Biochemist: The target is a Bacteroidales protein containing a HicB-like antitoxin domain: MGTISIIIERADDGTYGAYAENVPGIYGMGRTAAEVKQSIRDAIDTVKESLDTPPPAVLLGDYELAFHYATAEIYS

The starting design is an 82-residue minibinder: GTVYYKVRRPVTPEILDEILEELERFIEEVVRASGSAPVTIVFDLPVSDEITDEDLDRIMRSLMRWFRREPKLRLSLQTKRQ

Modelled complex:
């Protein structure tokens, strides 16, 4: 069982960006924490549904998402 | 609804400015077509190995600026190296 670590960062304007720390190429964004979490799930779904490239191995097995809020700010 | 946008060839630093302009135009059209209805756009952007973390930040910031303008818009991004 794997864990996908998502770092959520608050931007200067109060919006949120997010990225998967241990799975390259997964990004999310939104106005609220709930929106950004769904944005991350949408990005993961897109990777898993890709016909051009197989998804990273961690996404093929059992995994869980762990969301972490960073104190560092997203660049303005 | 959900709209998917896929760039046909990898984004490189050389064409990044052009890609950002195209993303802006695409968002404008989707927002215009959706009126006041909620819309989600999922961007699928393959990137070359030459694209840096700073370039990825530029892409993210370009997309995130839309939240001030369009309250019903939701955005998502995934990339992959090619």
């Amino acid at each position: 069982m794997g864990t996908i670590s998502i770092i959520i960062e608050r931007a200067d304007d109060g919006t949120y960006g997010a990225y998967a720390e241990n799975v390259p190429g997964i990004y999310g964004m939104g106005r609220t924490a709930a929106e950004v979490k769904q944005s991350i799930r949408d990005a993961i779904d897109t990777v898993k549904e890709s016909l051009d490239t197989p998804p990273p191995a961690v996404l093929l097995g059992d995994y869980e998402l762990a969301f972490h809020y960073a104190t560092a700010e997203i660049y303005s | 609804g959900t709209v998917y946008y896929k760039v046909r060839r990898p984004v490189t630093p050389e064409i990044l400015d052009e890609i950002l302009e195209e993303l802006e135009r695409f968002i404008e059209e989707v927002v215009r077509a959706s009126g006041s209805a909620p819309v989600t756009i999922v961007f699928d952007l393959p990137v070359s190995d030459e694209i840096t973390d700073e370039d990825l930040d530029r892409i993210m910031r370009s997309l995130m600026r839309w939240f001030r303008r369009e309250p019903k818009l939701r955005l998502s991004l995934q990339t992959k190296r090619q």

Where do they meet?

Structural biologist: The binder's third strand pairs with the target's strand at Tyr27 and runs beside the target helix bearing Ser39, Ala43, Thr46 and Val47. The binder's second helix covers target Met29, and salt bridges reach target Asp13 and Asp52. These structures and all the binding effects, however plausible, are computed rather than measured.

Biochemist: How does L56W alter recognition of the target?

Structural biologist: Predicted recognition worsens sharply. Binder Leu56, in the second helix, only grazes target Tyr27. Tryptophan may be too bulky there, but the mutant cannot be placed reliably on the target.

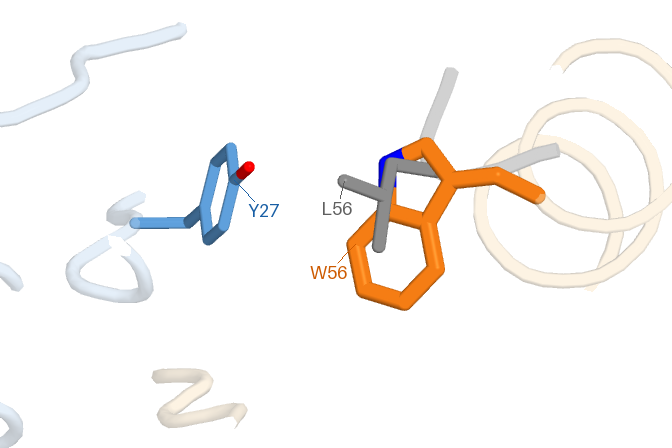
L56W beside target Tyr27, with the old side chain gray, the new one orange and target residues blue. Throughout, dashed lines are the polar contacts of just the one model drawn; the text goes by what most predictions agree on, which may be fewer bonds.

Biochemist: What does L63G+L77I do to binding?

Structural biologist: Decline, as modelled. Binder Leu63 rests on target Met29, while binder Leu77 lies against target Tyr27 and pairs with its backbone. The mutant's position is uncertain, and either the loss of a helix side chain or the altered branching in the strand could be responsible.

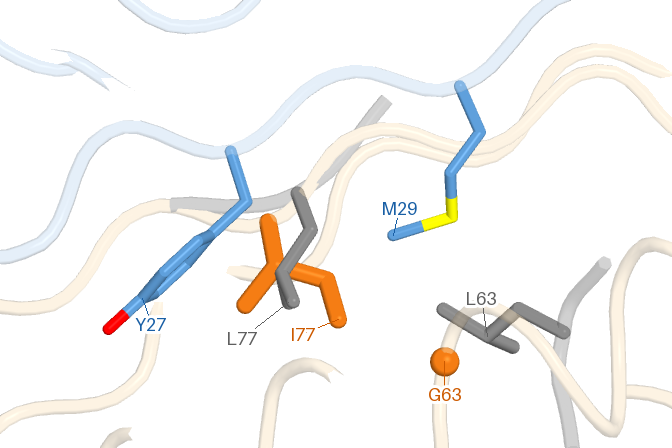
L63G+L77I with target Tyr27 and Met29.

Biochemist: Is binding worse or better with Y4R?

Structural biologist: Far better, the predictions say. In the binder's first strand, Tyr4 hardly reaches target Thr46, whereas arginine lies against it and forms a salt bridge with target Glu49. Binder Arg74 also gains contact with target Glu35. These contacts may help in this setting, though which matters is unclear. This mutant becomes the current lead.

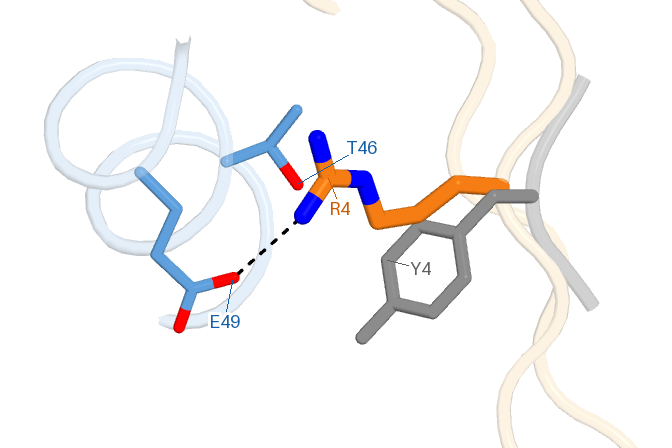
Y4R with target Thr46 and Glu49.

Biochemist: What happens to recognition when K6G is added?

Structural biologist: It is expected to worsen greatly. Lys6, also in the binder's first strand, forms a salt bridge with target Asp52. Glycine removes the charge and may loosen the strand, and no dependable complex emerges.

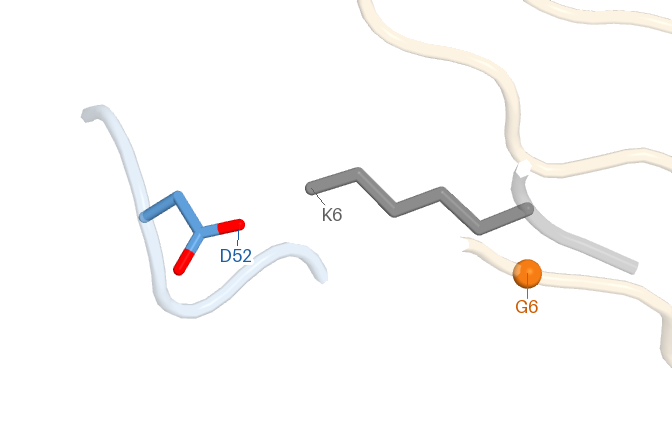
K6G with target Asp52.

Biochemist: Sum up the binding consequence of M60V.

Structural biologist: A steep predicted decline. Binder Met60 reaches from the second helix to target Tyr27 and Met29. The new contacts are uncertain, but valine is shorter and less suited to helices, so it probably covers that patch poorly.

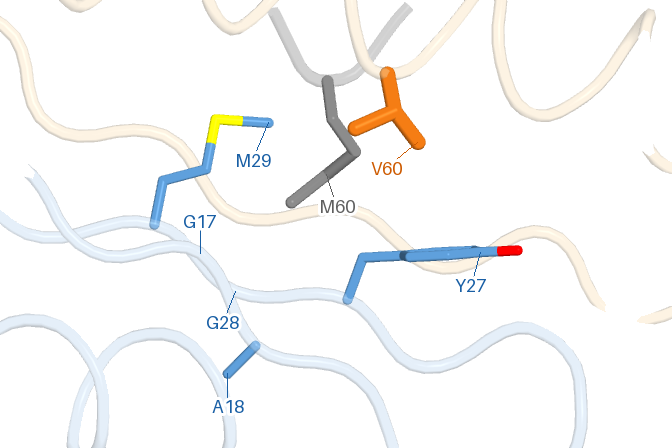
M60V with target Gly17, Tyr27 and Met29.

Biochemist: Does K6Y make binding worse or better?

Structural biologist: Much worse, by prediction, with no trustworthy bound arrangement. Tyrosine cannot reproduce the lysine's salt bridge to target Asp52. Since both tiny and large neutral replacements do badly, I infer that the charge matters.

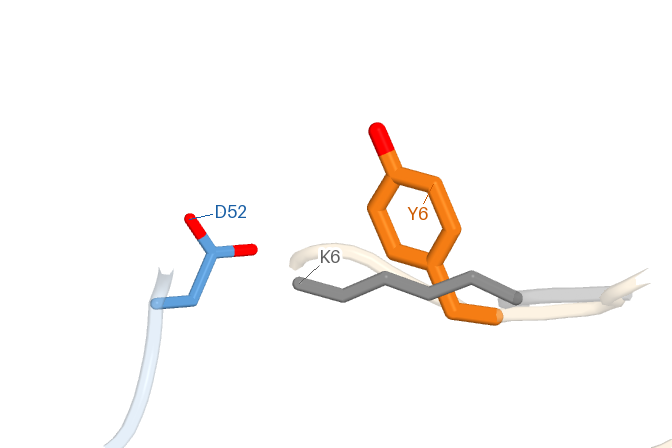
K6Y with target Asp52.

Biochemist: How does Q78V+K80Q affect recognition?

Structural biologist: Modelled recognition improves. Binder Gln78 contacts target Thr46 and Val47, and valine adds target Ala43. In the following binder loop, Gln80 keeps the lysine's contact with target Thr53 and adds Val47. Valine favors strands and plausibly suits this largely nonpolar helix face, but neither replacement is tested alone. Although the binder's second helix loses some packing, both join Y4R in the current lead.

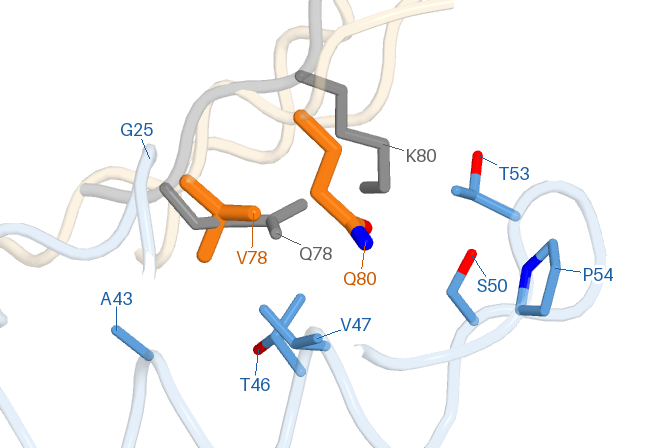
Q78V+K80Q with target Ala43, Thr46, Val47 and Thr53.

Biochemist: Give me the effect of R4M.

Structural biologist: Negligible, as computed. Binder Arg4 now has a hydrogen bond to target Thr46 and the salt bridge to Glu49, while methionine simply rests against Thr46. The bridge therefore seems dispensable here. The current lead keeps arginine.

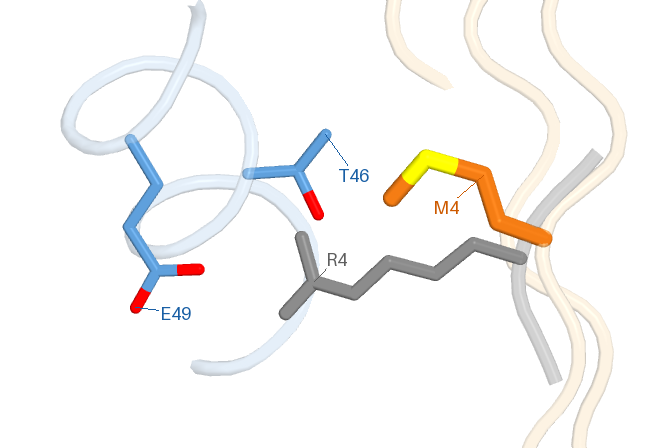
R4M with target Thr46 and Glu49.

Biochemist: And is R4K worse or better?

Structural biologist: Neither; predicted binding is about the same. Lysine, also long and positive, preserves both polar interactions with target Thr46 and Glu49. Arginine stays.

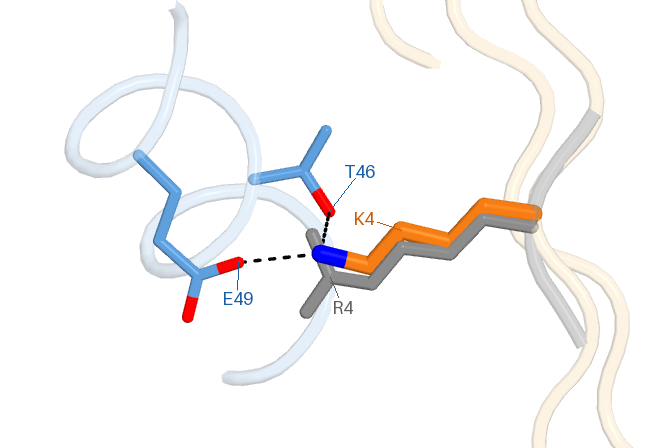
R4K with target Thr46 and Glu49.

Biochemist: How does recognition respond to F67D+V78K?

Structural biologist: It worsens drastically in the prediction. Binder Phe67 spreads over target Thr15, Met29, Gly30 and Arg31, while binder Val78 meets the target helix. Putting charges into both packed sites is probably costly, though without a credible complex I cannot divide the blame.

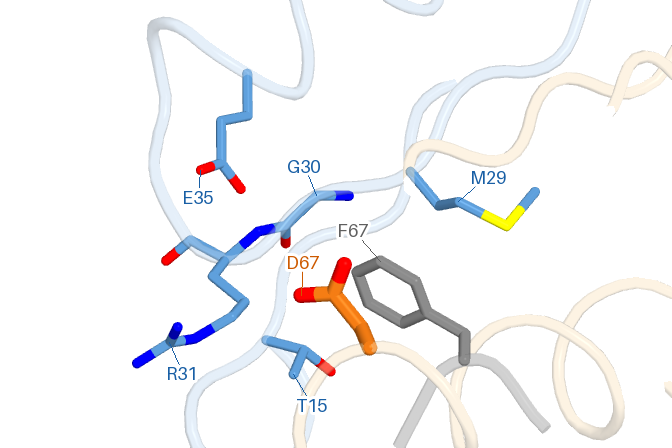
F67D from F67D+V78K, with target Thr15, Met29, Gly30 and Arg31.

Biochemist: Briefly, what follows from F67Q+L75F?

Structural biologist: A large computed decline. Binder Gln67 hydrogen-bonds to the backbone of target Gly30 but lacks the ring's contact with Thr15, and binder Glu70 loses its backbone bond to target Arg31. Binder Phe75 keeps the leucine's contacts with target Met29 and Ser39. Losing one ring or accommodating the other could explain it.

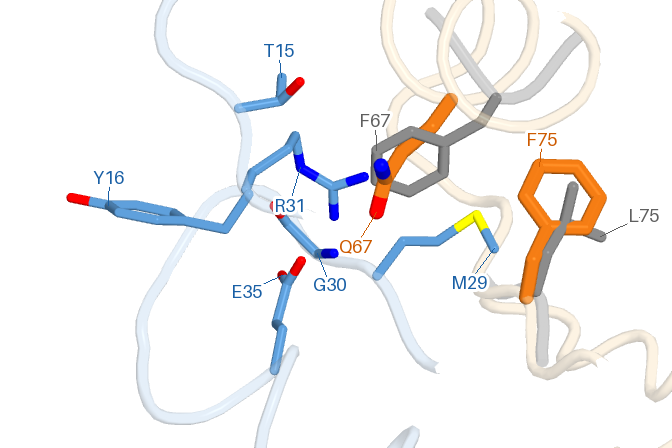
F67Q+L75F with target Thr15, Met29, Gly30 and Arg31.

Biochemist: Is binding worse or better with L77S+V78F?

Structural biologist: Far worse, as modelled, and the binder's placement becomes doubtful. Serine would remove much of binder Leu77's packing against target Tyr27, while phenylalanine may crowd the target helix where valine fits. Either could disturb the strand pairing.

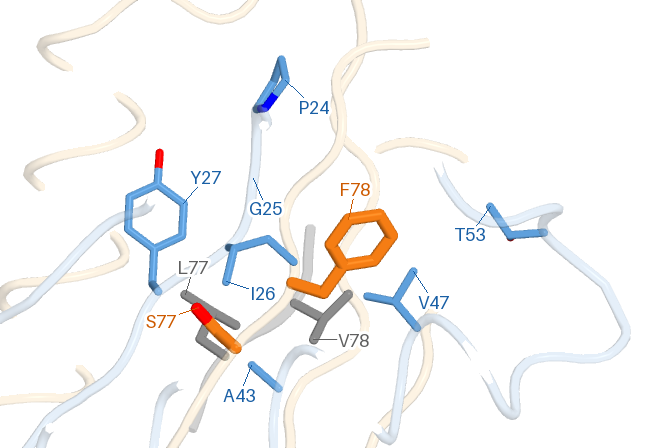
L77S+V78F with target Tyr27, Ala43 and Val47.

Biochemist: How does F67D alone alter recognition?

Structural biologist: Predicted recognition worsens. Of the ring's target contacts, aspartate retains only Met29. Binder Glu70 loses its bond to target Arg31, and binder Arg74 its salt bridge to target Glu35. The decline is milder than with F67D+V78K, suggesting that the lysine adds its own penalty.

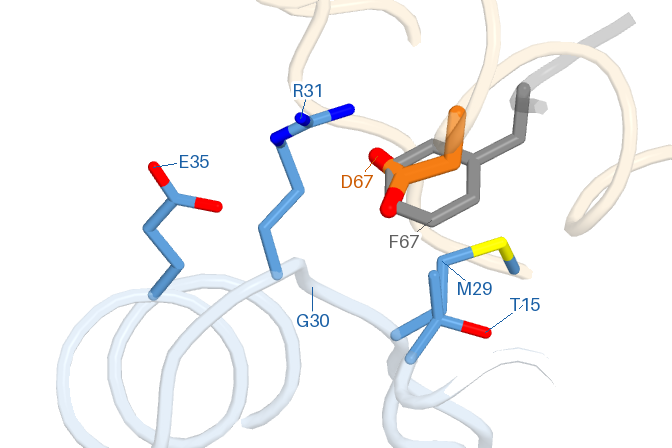
F67D with target Thr15, Met29, Arg31 and Glu35.

Biochemist: Your short verdict on L73K+Q80E?

Structural biologist: A severe decline in expected binding. Binder Leu73 makes a backbone hydrogen bond to target Arg31, whereas lysine merely brushes Glu35. Binder Glu80 gives up the glutamine's packing on target Val47 and scarcely reaches Thr53. Both ends of the binder's third strand seem to loosen, and either new charge could be the cause.

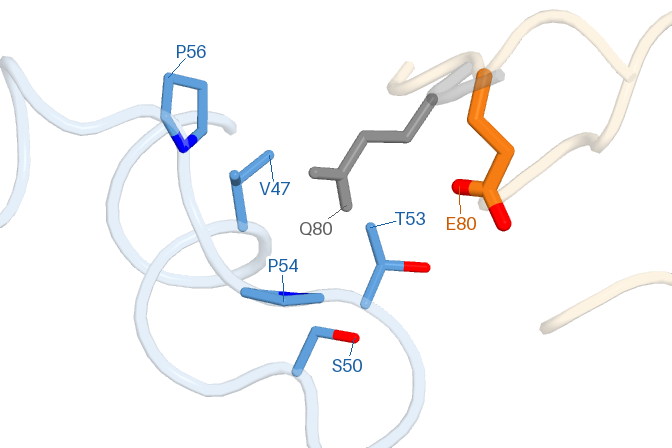
Q80E from L73K+Q80E, with target Val47 and Thr53.

Biochemist: Does R68Q+L75V bind worse or better?

Structural biologist: Neither, by prediction. Glutamine trades binder Arg68's salt bridge with target Asp13 for hydrogen bonds to Asp13 and Thr15, which may compensate. Binder Val75 keeps the leucine's packing on target Met29 and backbone bond to Ser39. The pair is not carried forward.

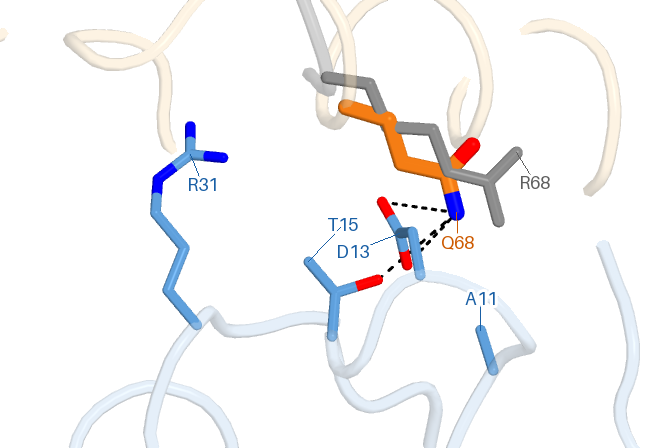
R68Q from R68Q+L75V, with target Asp13 and Thr15.

Biochemist: What does R68Y do to recognition?

Structural biologist: Computed recognition worsens. Tyrosine still touches target Asp13, but the salt bridge goes and no hydrogen bond replaces it. Taken with the glutamine mutant, this suggests that binder position 68 benefits from a polar bond, charged or not.

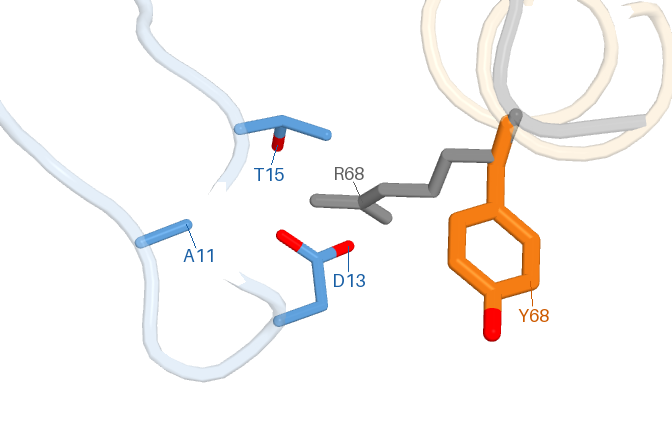
R68Y with target Ala11, Asp13 and Thr15.

Biochemist: Describe the consequence of R4Y+L75V.

Structural biologist: Minimal, as predicted, so the current lead stands. Binder Val75 again preserves the leucine's contacts, while binder Tyr4 loses the bridge to target Glu49 and only skims Thr46. The contacts do not explain why reversing Y4R now costs so little.

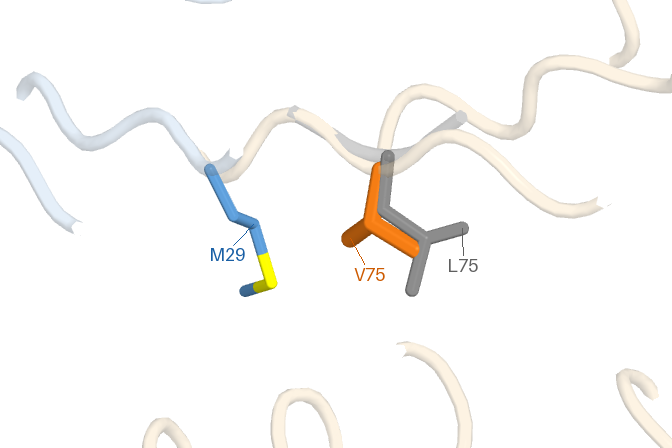
L75V from R4Y+L75V, with target Met29.

Biochemist: Is binding worse or better with P71Y?

Structural biologist: Neither; modelled binding is essentially unchanged. This binder loop residue bonds to target Arg31 through its backbone, which tyrosine does too, so the side chain probably matters little. Proline stays.

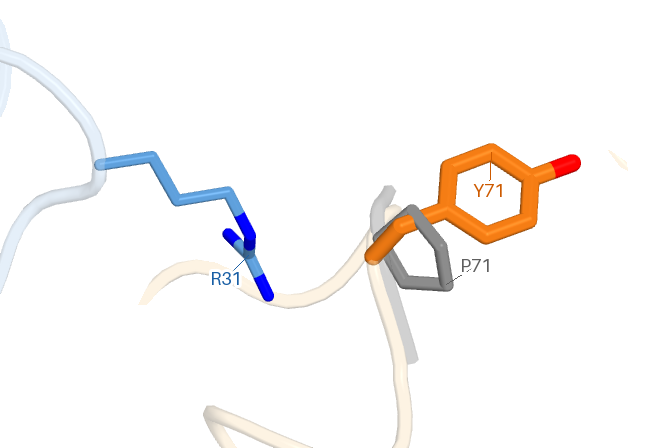
P71Y with target Arg31.

Biochemist: Which design comes out best overall?

Structural biologist: Y4R+Q78V+K80Q, which has a confidently modelled interface and is predicted to bind far better than the start: GTVRYKVRRPVTPEILDEILEELERFIEEVVRASGSAPVTIVFDLPVSDEITDEDLDRIMRSLMRWFRREPKLRLSLVTQRQ

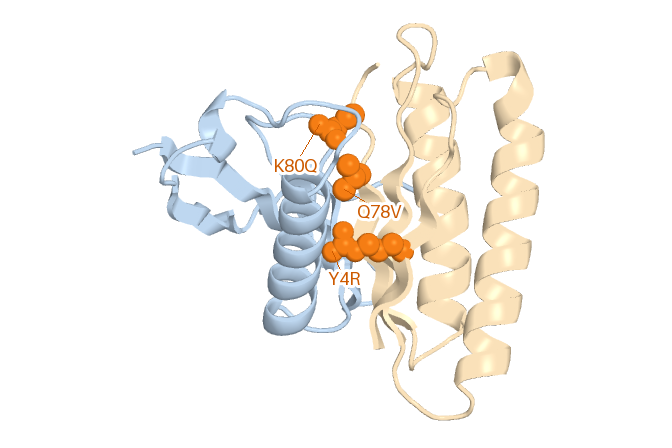
The final complex, with the target pale blue, the binder pale orange and the Y4R+Q78V+K80Q side chains as orange spheres.

Biochemist: So what does this target want from a binder?

Structural biologist: The predictions favor a paired strand supported by well-fitted nonpolar side chains. On the binder, that means Leu77 against target Tyr27, compact Val78 against the target helix, long Met60 across target Tyr27 and Met29, and aromatic Phe67 over the patch around target Gly30. At the edges, they favor positive Lys6 facing target Asp52, arginine or glutamine at 68 facing target Asp13, and neutral Gln80 near target Thr53.

Binder position 4 prefers arginine to tyrosine in the starting design but tolerates several side chains once Val78 and Gln80 are present. Position 71 accepts tyrosine, and 75 appears to accept valine. The predictions argue against tryptophan at 56, valine at 60, aspartate at 67, tyrosine at 68 and losing the charge at 6. Glycine at 63, serine at 77, lysine or phenylalanine at 78, and new charges at 73 or 80 also look risky, though that evidence comes only from paired replacements.